The starting design is an 82-residue minibinder that lays two helices against its target, the pyocin activator protein PrtN of Variovorax paradoxus.

Starting design: NKEKTAEEIRKEIREFIRQNLENAKYGYRYWMNKARESGSPEAAEEYRKLGREYVKRYLRIMILILKQMLKELEEAEKREGQ

Target: MTPSALDSSSFEALHMELREALEAKHGPLLGGRALVTSMGHNTSAGLRQAQKRGQVPVALFNLPNRRGYFALTSDVAAWLARARLTGAPASKKGQPIETS

The two are predicted to dock like this:
Amino acid sequence: MTPSALDSSSFEALHMELREALEAKHGPLLGGRALVTSMGHNTSAGLRQAQKRGQVPVALFNLPNRRGYFALTSDVAAWLARARLTGAPASKKGQPIETS
Amino acid sequence: NKEKTAEEIRKEIREFIRQNLENAKYGYRYWMNKARESGSPEAAEEYRKLGREYVKRYLRIMILILKQMLKELEEAEKREGQ
């Protein structure tokens, strides 16, 4: 659970809305370009570097015989909902979190 | 449509475990970094709690995938008479 700056009912409504939209388009797993762009990166290599540096707040995992990272679509939706409600980038892509 | 052998599936399980233990460790680091960077003991403890929740979520994901892989392995062993 994130630090308690969030109204939980607003978060739940937005999370559900984003989850439904993303799952309708991509299913319950997000991978490939859709994952990279949803996480705010330009390339899969950029996402991989951020992951190795401990800069990714969403669980990224590998699947058997599949290249690249995957995430549960619900987890990405939750992260995006938090970013929307706090008004700041949810996670820093190689940048420290300062006042925001 | 090509059926995998039991040995191919065992290899996939070993690689899945190896890759995903490394990834879980990297992702947990995010929450520990947030705790270290926080401006108060209360915020730091909240981030550590989120790190513990992250680990549980990661384990649930791995368990789901490993259960499917185990099912595939058992089916392959039956086809091979093992």

The first helix follows the target from Q51 to N65, a stretch that is mostly loop. The second covers the hydrophobic middle of that loop and forms a salt bridge to target D75. Every structure and every effect on binding described here comes from computation, not experiment. Each step mutates the working design, the best binder so far.

## Step 1: Y58Q

Does Y58Q sacrifice binding strength?

Prediction: Yes, a great deal. Binder Y58, on the second helix, rests against target A59, L60 and F61 and hydrogen-bonds to the L60 backbone. With glutamine, the binder cannot be placed reliably, suggesting that this design depends on the ring's packing.

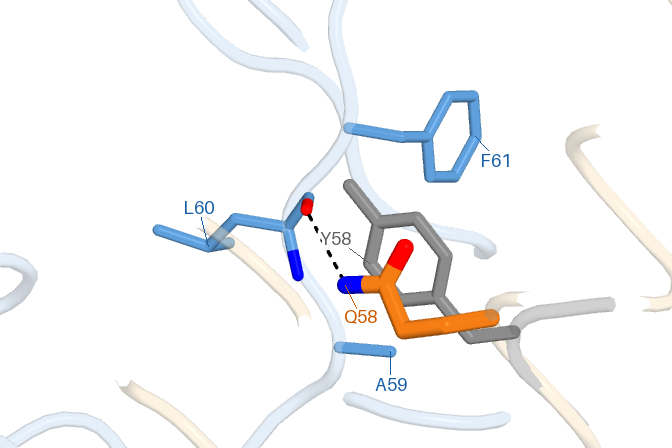
Y58Q, with the old side chain gray, the new one orange, and target A59, L60 and F61 blue. Here and below, any dashes link polar atoms that lie close in one sampled model; the text follows the consensus of the predictions, so the two can differ.

## Step 2: N20L

Is N20L worth making?

Prediction: Probably not; binding falls sharply. On the first helix, N20 touches target F61 and hydrogen-bonds to the N62 backbone. Leucine's side chain cannot make that bond, which may explain why no convincing complex emerges.

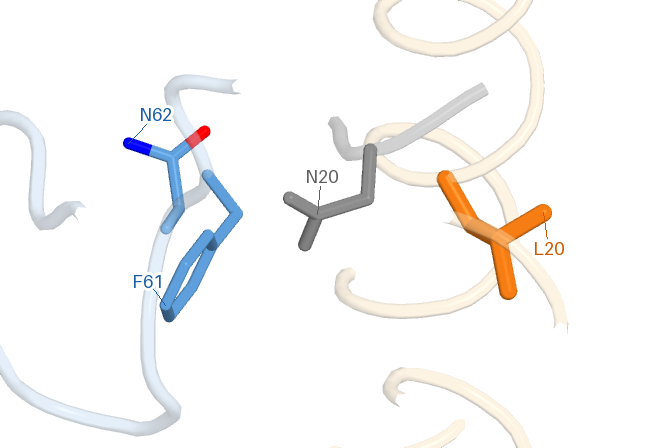
N20L overlaid on the earlier pose, beside target F61 and N62.

## Step 3: K25R+Y26N+Y54L

Is K25R+Y26N+Y54L likely to hurt the interaction?

Prediction: No, it should help. Binder position 25 has no stable target contact either way. N26 only grazes target Q51 and K52, where tyrosine packed, and L54 keeps the contact with target A59. These contacts do not explain the gain, and no single mutation can take credit. All three enter the working design.

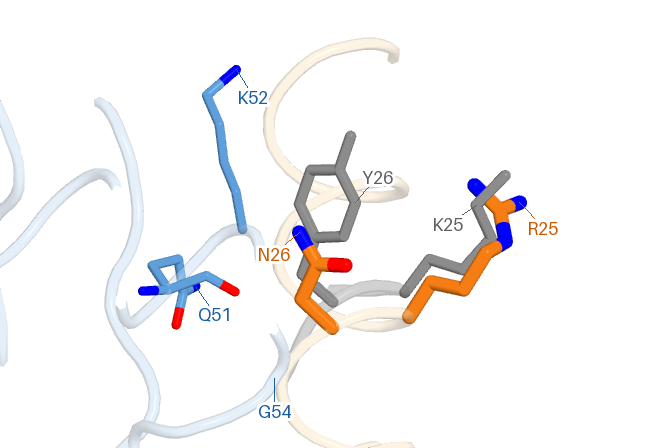
Y26N and K25R, with target Q51, K52 and G54.

## Step 4: L50I

Does L50I cost binding strength?

Prediction: No, strength is about the same. On the second helix, leucine rests on target P3, whereas isoleucine brushes P57. The binder shifts, gaining and losing contacts that perhaps offset each other. L50 stays.

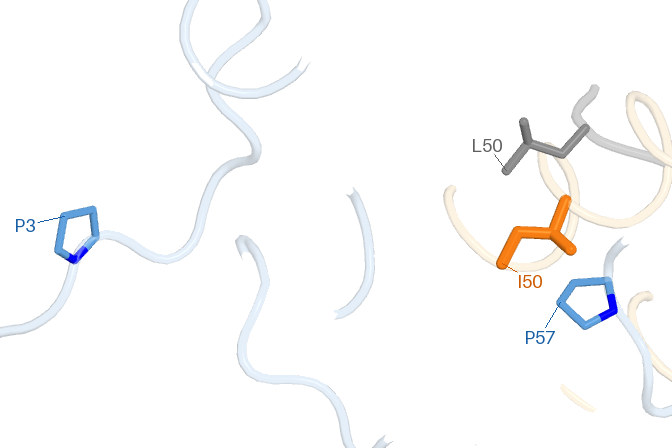
L50I, with target P3 and P57.

## Step 5: W31Y

What about W31Y: is it worthwhile?

Prediction: Probably, yes; binding improves. Tyrosine preserves this first-helix position's packing against target P57 and adds a hydrogen bond to that residue's backbone, a plausible source of the gain. Y31 is carried forward.

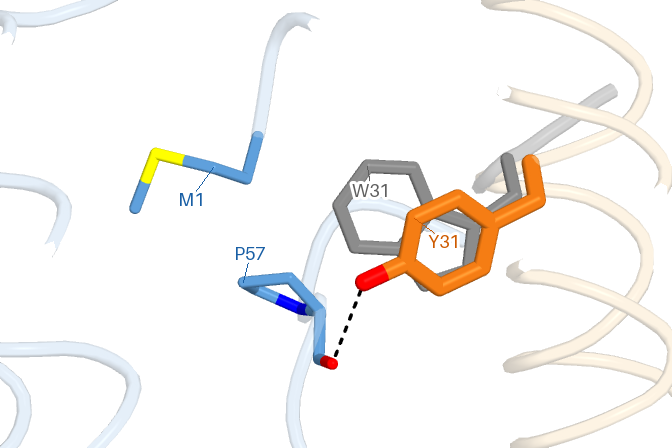
W31Y, with target M1 and P57.

## Step 6: Y47M+L54F+R57Y

Would Y47M+L54F+R57Y harm the interaction?

Prediction: Yes, severely, leaving no dependable pose. The original second-helix residues meet target P3, A59 and D75, respectively. Tyrosine cannot replace arginine's salt bridge to D75, but the other mutations may share the blame.

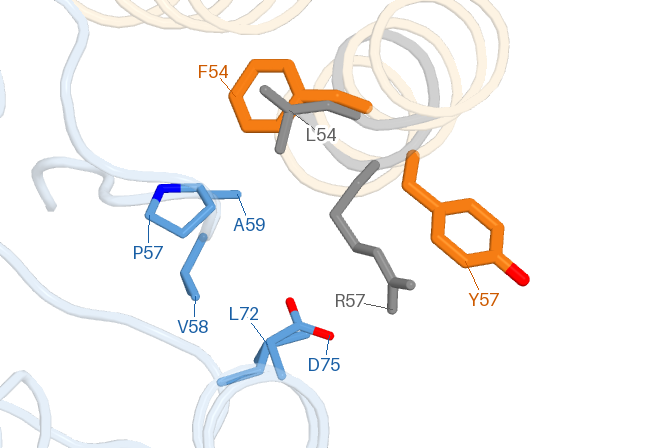
R57Y and L54F overlaid on the earlier pose, near target A59, L72 and D75.

## Step 7: A43L+Y47F+I61Y

Does A43L+Y47F+I61Y give up binding strength?

Prediction: Yes, much of it. Along the second helix, L43 gains target T2, F47 loses P3, and Y61 keeps target F61 while reaching L63 and bonding to the N62 backbone. Added contacts are no guarantee of improvement, and the cause of the loss is unclear.

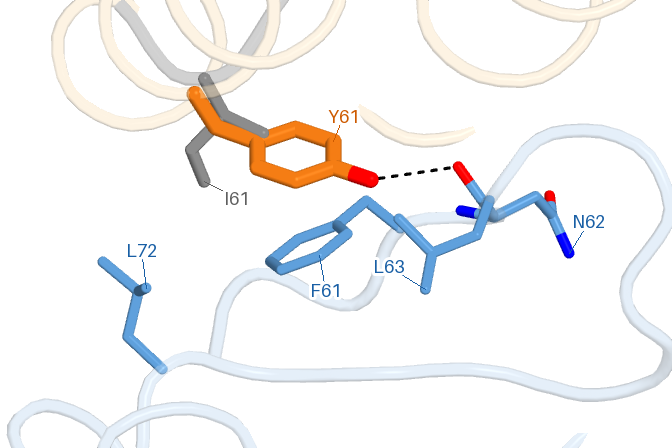
I61Y, with target F61, N62, L63 and L72.

## Step 8: N23I

Is N23I worth adopting?

Prediction: Probably not; binding drops steeply. From the first helix, N23 hydrogen-bonds to target Q51, N62 and the L60 backbone. Isoleucine yields no trustworthy placement, presumably because its nonpolar side chain cannot satisfy those partners.

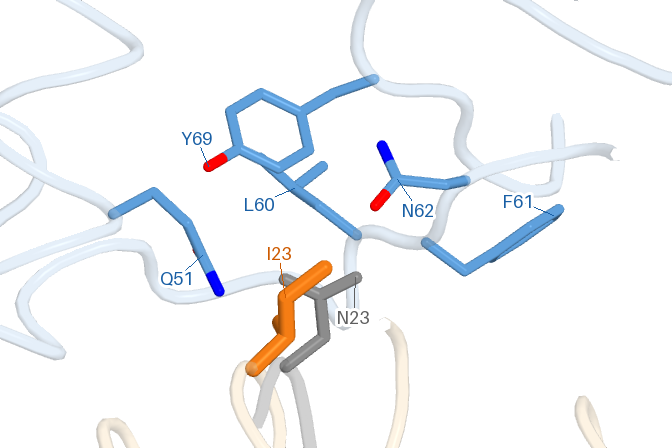
N23I, with target Q51, L60 and N62.

## Step 9: N23Y

Is N23Y likely to weaken the interaction?

Prediction: Yes, greatly, and the pose is again uncertain. Tyrosine can hydrogen-bond, but its bulky ring probably puts the hydroxyl beyond the partners that asparagine reaches.

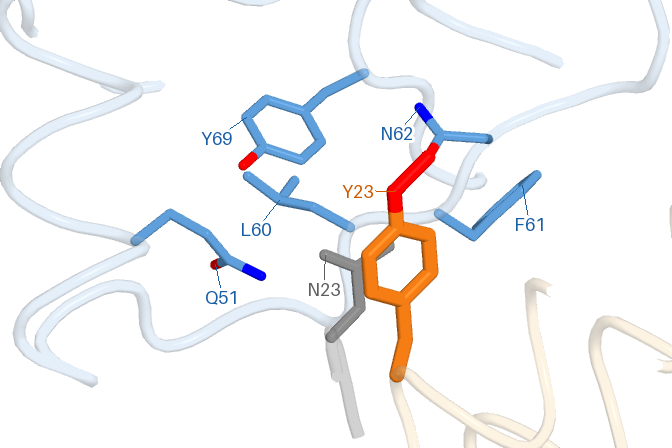
N23Y, with target Q51, N62 and Y69.

## Step 10: F16Y

Does F16Y sacrifice affinity?

Prediction: Yes, heavily. F16, on the first helix, lies against target P64; tyrosine loses that contact and merely skims N62. Aromatic rings pack well on proline, and the added hydroxyl may disturb this particular fit.

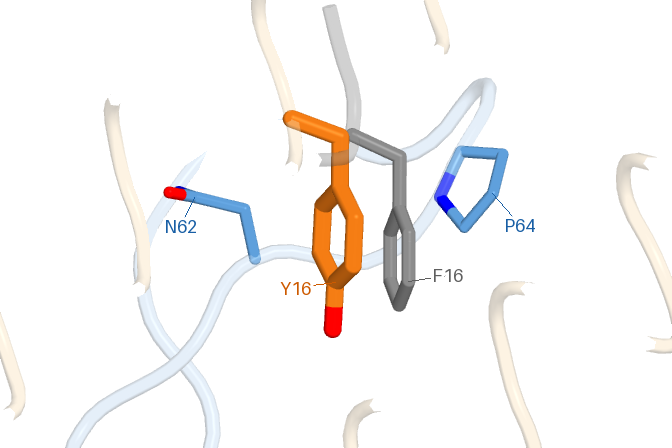
F16Y, with target N62 and P64.

## Step 11: M69H

Would M69H pay off?

Prediction: Probably not; binding is far weaker. Both side chains reach target P64 from the second helix, but binder N23 loses its bond to target Q51. Flexible, nonpolar methionine may suit the proline better than a rigid, polar ring does.

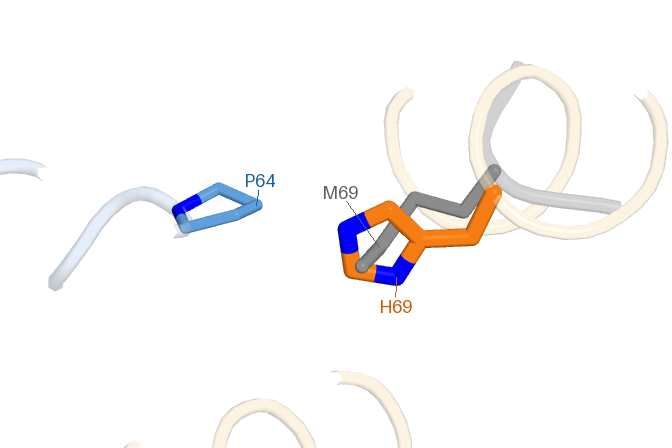
M69H, with target P64.

## Step 12: N23D

Should we expect N23D to hurt the interaction?

Prediction: Yes, badly. Aspartate has asparagine's shape but is charged and lacks its hydrogen-bond donor. That could explain why the bonds give way to glancing contacts with target Q51, L60 and Y69. Binder F16 also leaves target P64.

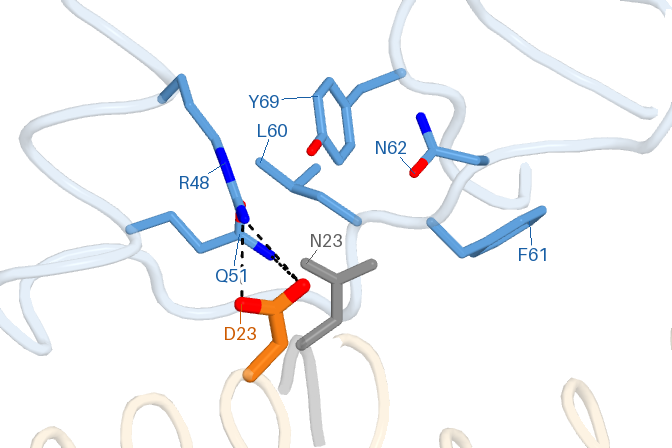
N23D, with target Q51, L60, N62 and Y69.

## Step 13: Q68K

Does Q68K cost any binding strength?

Prediction: No, strength improves. Neither residue holds a lasting target contact from this second-helix position, so the contacts offer no explanation. K68 joins the working design.

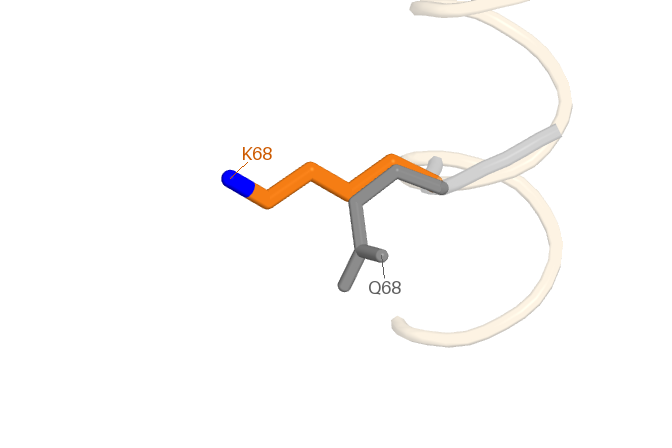
Q68K, with no target residue near enough to draw.

## Step 14: K4Q+N23D+Y31V

Is K4Q+N23D+Y31V worth it?

Prediction: Probably not; binding falls a long way, with no credible pose. Beforehand, the binder's loop residue K4 brushes target N65, N23 bonds to Q51 and N62, and Y31 holds P57. N23D is a suspect, given step 12, though valine also lacks the tyrosine's reach and hydroxyl.

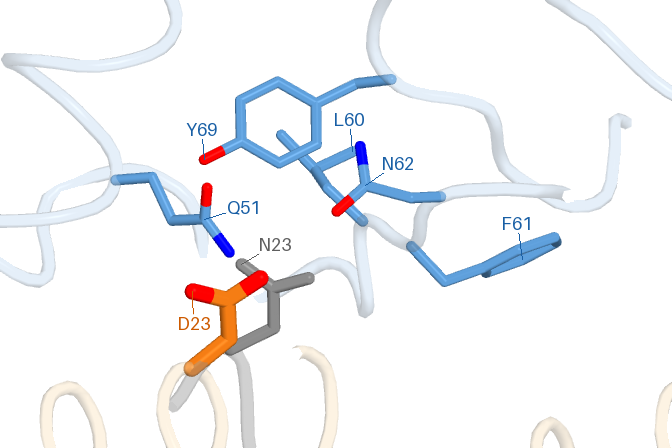
N23D from the combined mutations, with target Q51, L60 and N62.

## Step 15: N23D

With K68 in place, is N23D alone likely to hurt?

Prediction: Yes, again severely. Aspartate keeps a bond to target Q51 but loses N62. The binder shifts, and its E12, F16 and Q19 lose contacts, suggesting that N23 helps align the first helix.

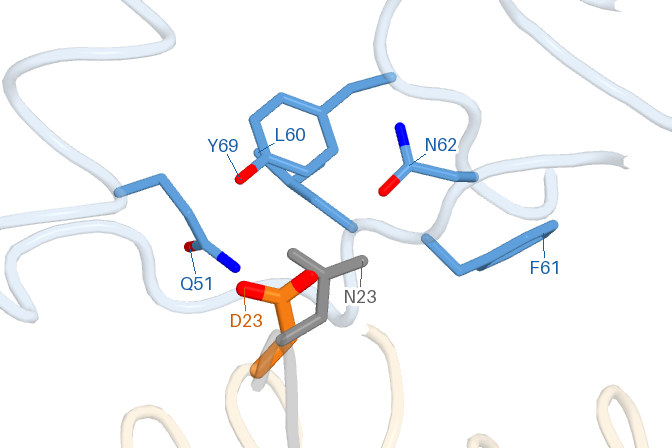
N23D, with target Q51, F61 and N62.

## Step 16: E12L

Does E12L sacrifice binding strength?

Prediction: No, strength is roughly preserved. This first-helix position swaps a hydrogen bond to target N65 for packing against it, apparently an even trade. E12 stays.

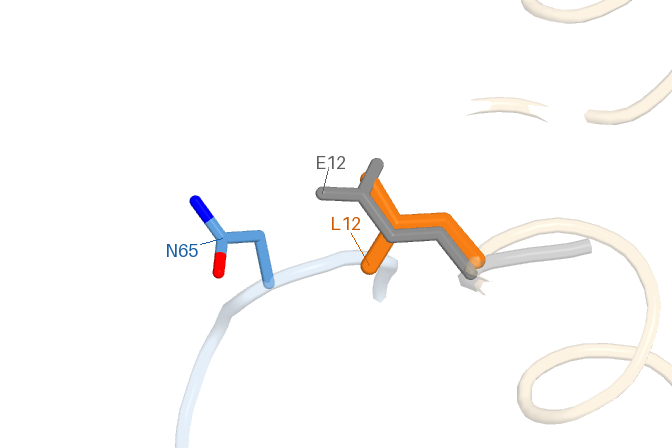
E12L, with target N65.

## Step 17: Y58Q

Is Y58Q worth making in the current working design?

Prediction: Not for binding; little change is expected. Glutamine gives up the ring's packing but keeps the bond to the target's L60 backbone, while binder N23, L54 and I61 gain packing on target L60, V58 and L72. The contrast with step 1 suggests that the intervening mutations make the ring less necessary. Y58 stays.

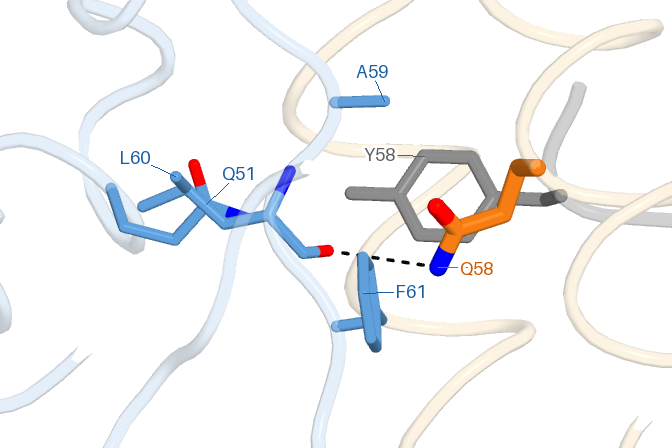
Y58Q, with target Q51, A59, L60 and F61.

## Step 18: N23L

Is N23L likely to damage the interaction?

Prediction: Yes, greatly. Leucine nestles against target Q51, F61 and Y69, and its backbone bonds to Q51. However, the N62 bond disappears and binder Y58 loses target F61. Hydrophobic packing seems a poor substitute for the amide.

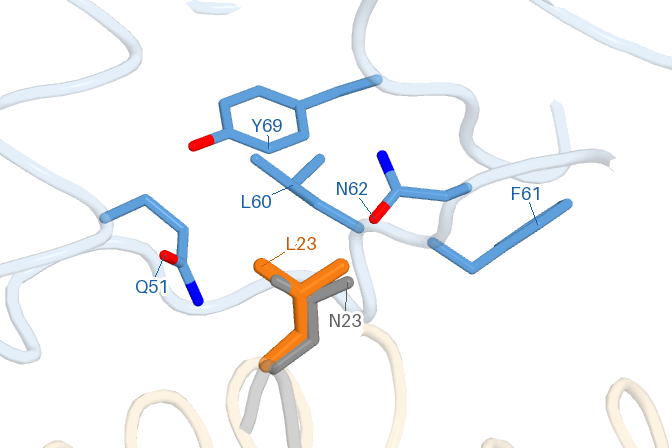
N23L, with target Q51, F61, N62 and Y69.

## What does this target want?

The best design carries K25R+Y26N+W31Y+Y54L+Q68K and is predicted to bind far better than the start, with a confidently modelled interface.

Final design: NKEKTAEEIRKEIREFIRQNLENARNGYRYYMNKARESGSPEAAEEYRKLGRELVKRYLRIMILILKKMLKELEEAEKREGQ

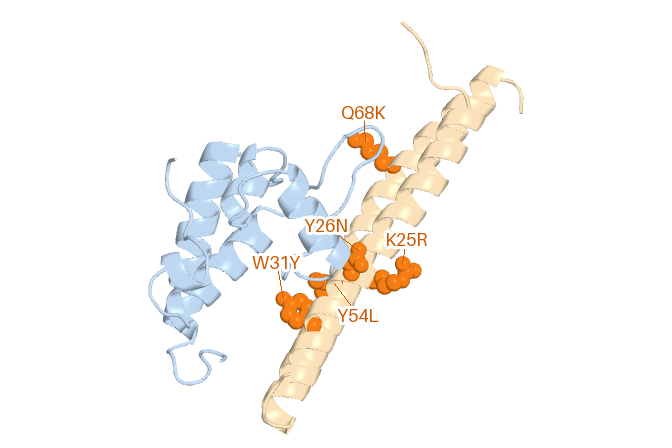
The final complex, with the target pale blue, the binder pale orange and the mutated side chains as orange spheres.

The predictions favor a binder that meets the target's loop with well-placed hydrogen bonds. Binder positions 20 and 23 favor asparagine, a small, neutral amide that engages target N62. Tyrosine at 31 both packs against target P57 and bonds to its backbone. Position 58 bonds to the target's L60 backbone, with tyrosine the safer choice, since glutamine is tolerated only in the later design.

Around these bonds, the predictions favor nonpolar packing: binder F16 and M69 on target P64, I61 on F61, and L54 on A59. Binder R57 supplies a positive partner for target D75, although the roles of positions 54, 57 and 61 are never isolated. Positions 12 and 50 show some latitude, and lysine at 68 helps without a steady contact.

They disfavor leucine at 20, hydrophobic, aromatic or acidic replacements at 23, and the more polar side chains tried against target P64.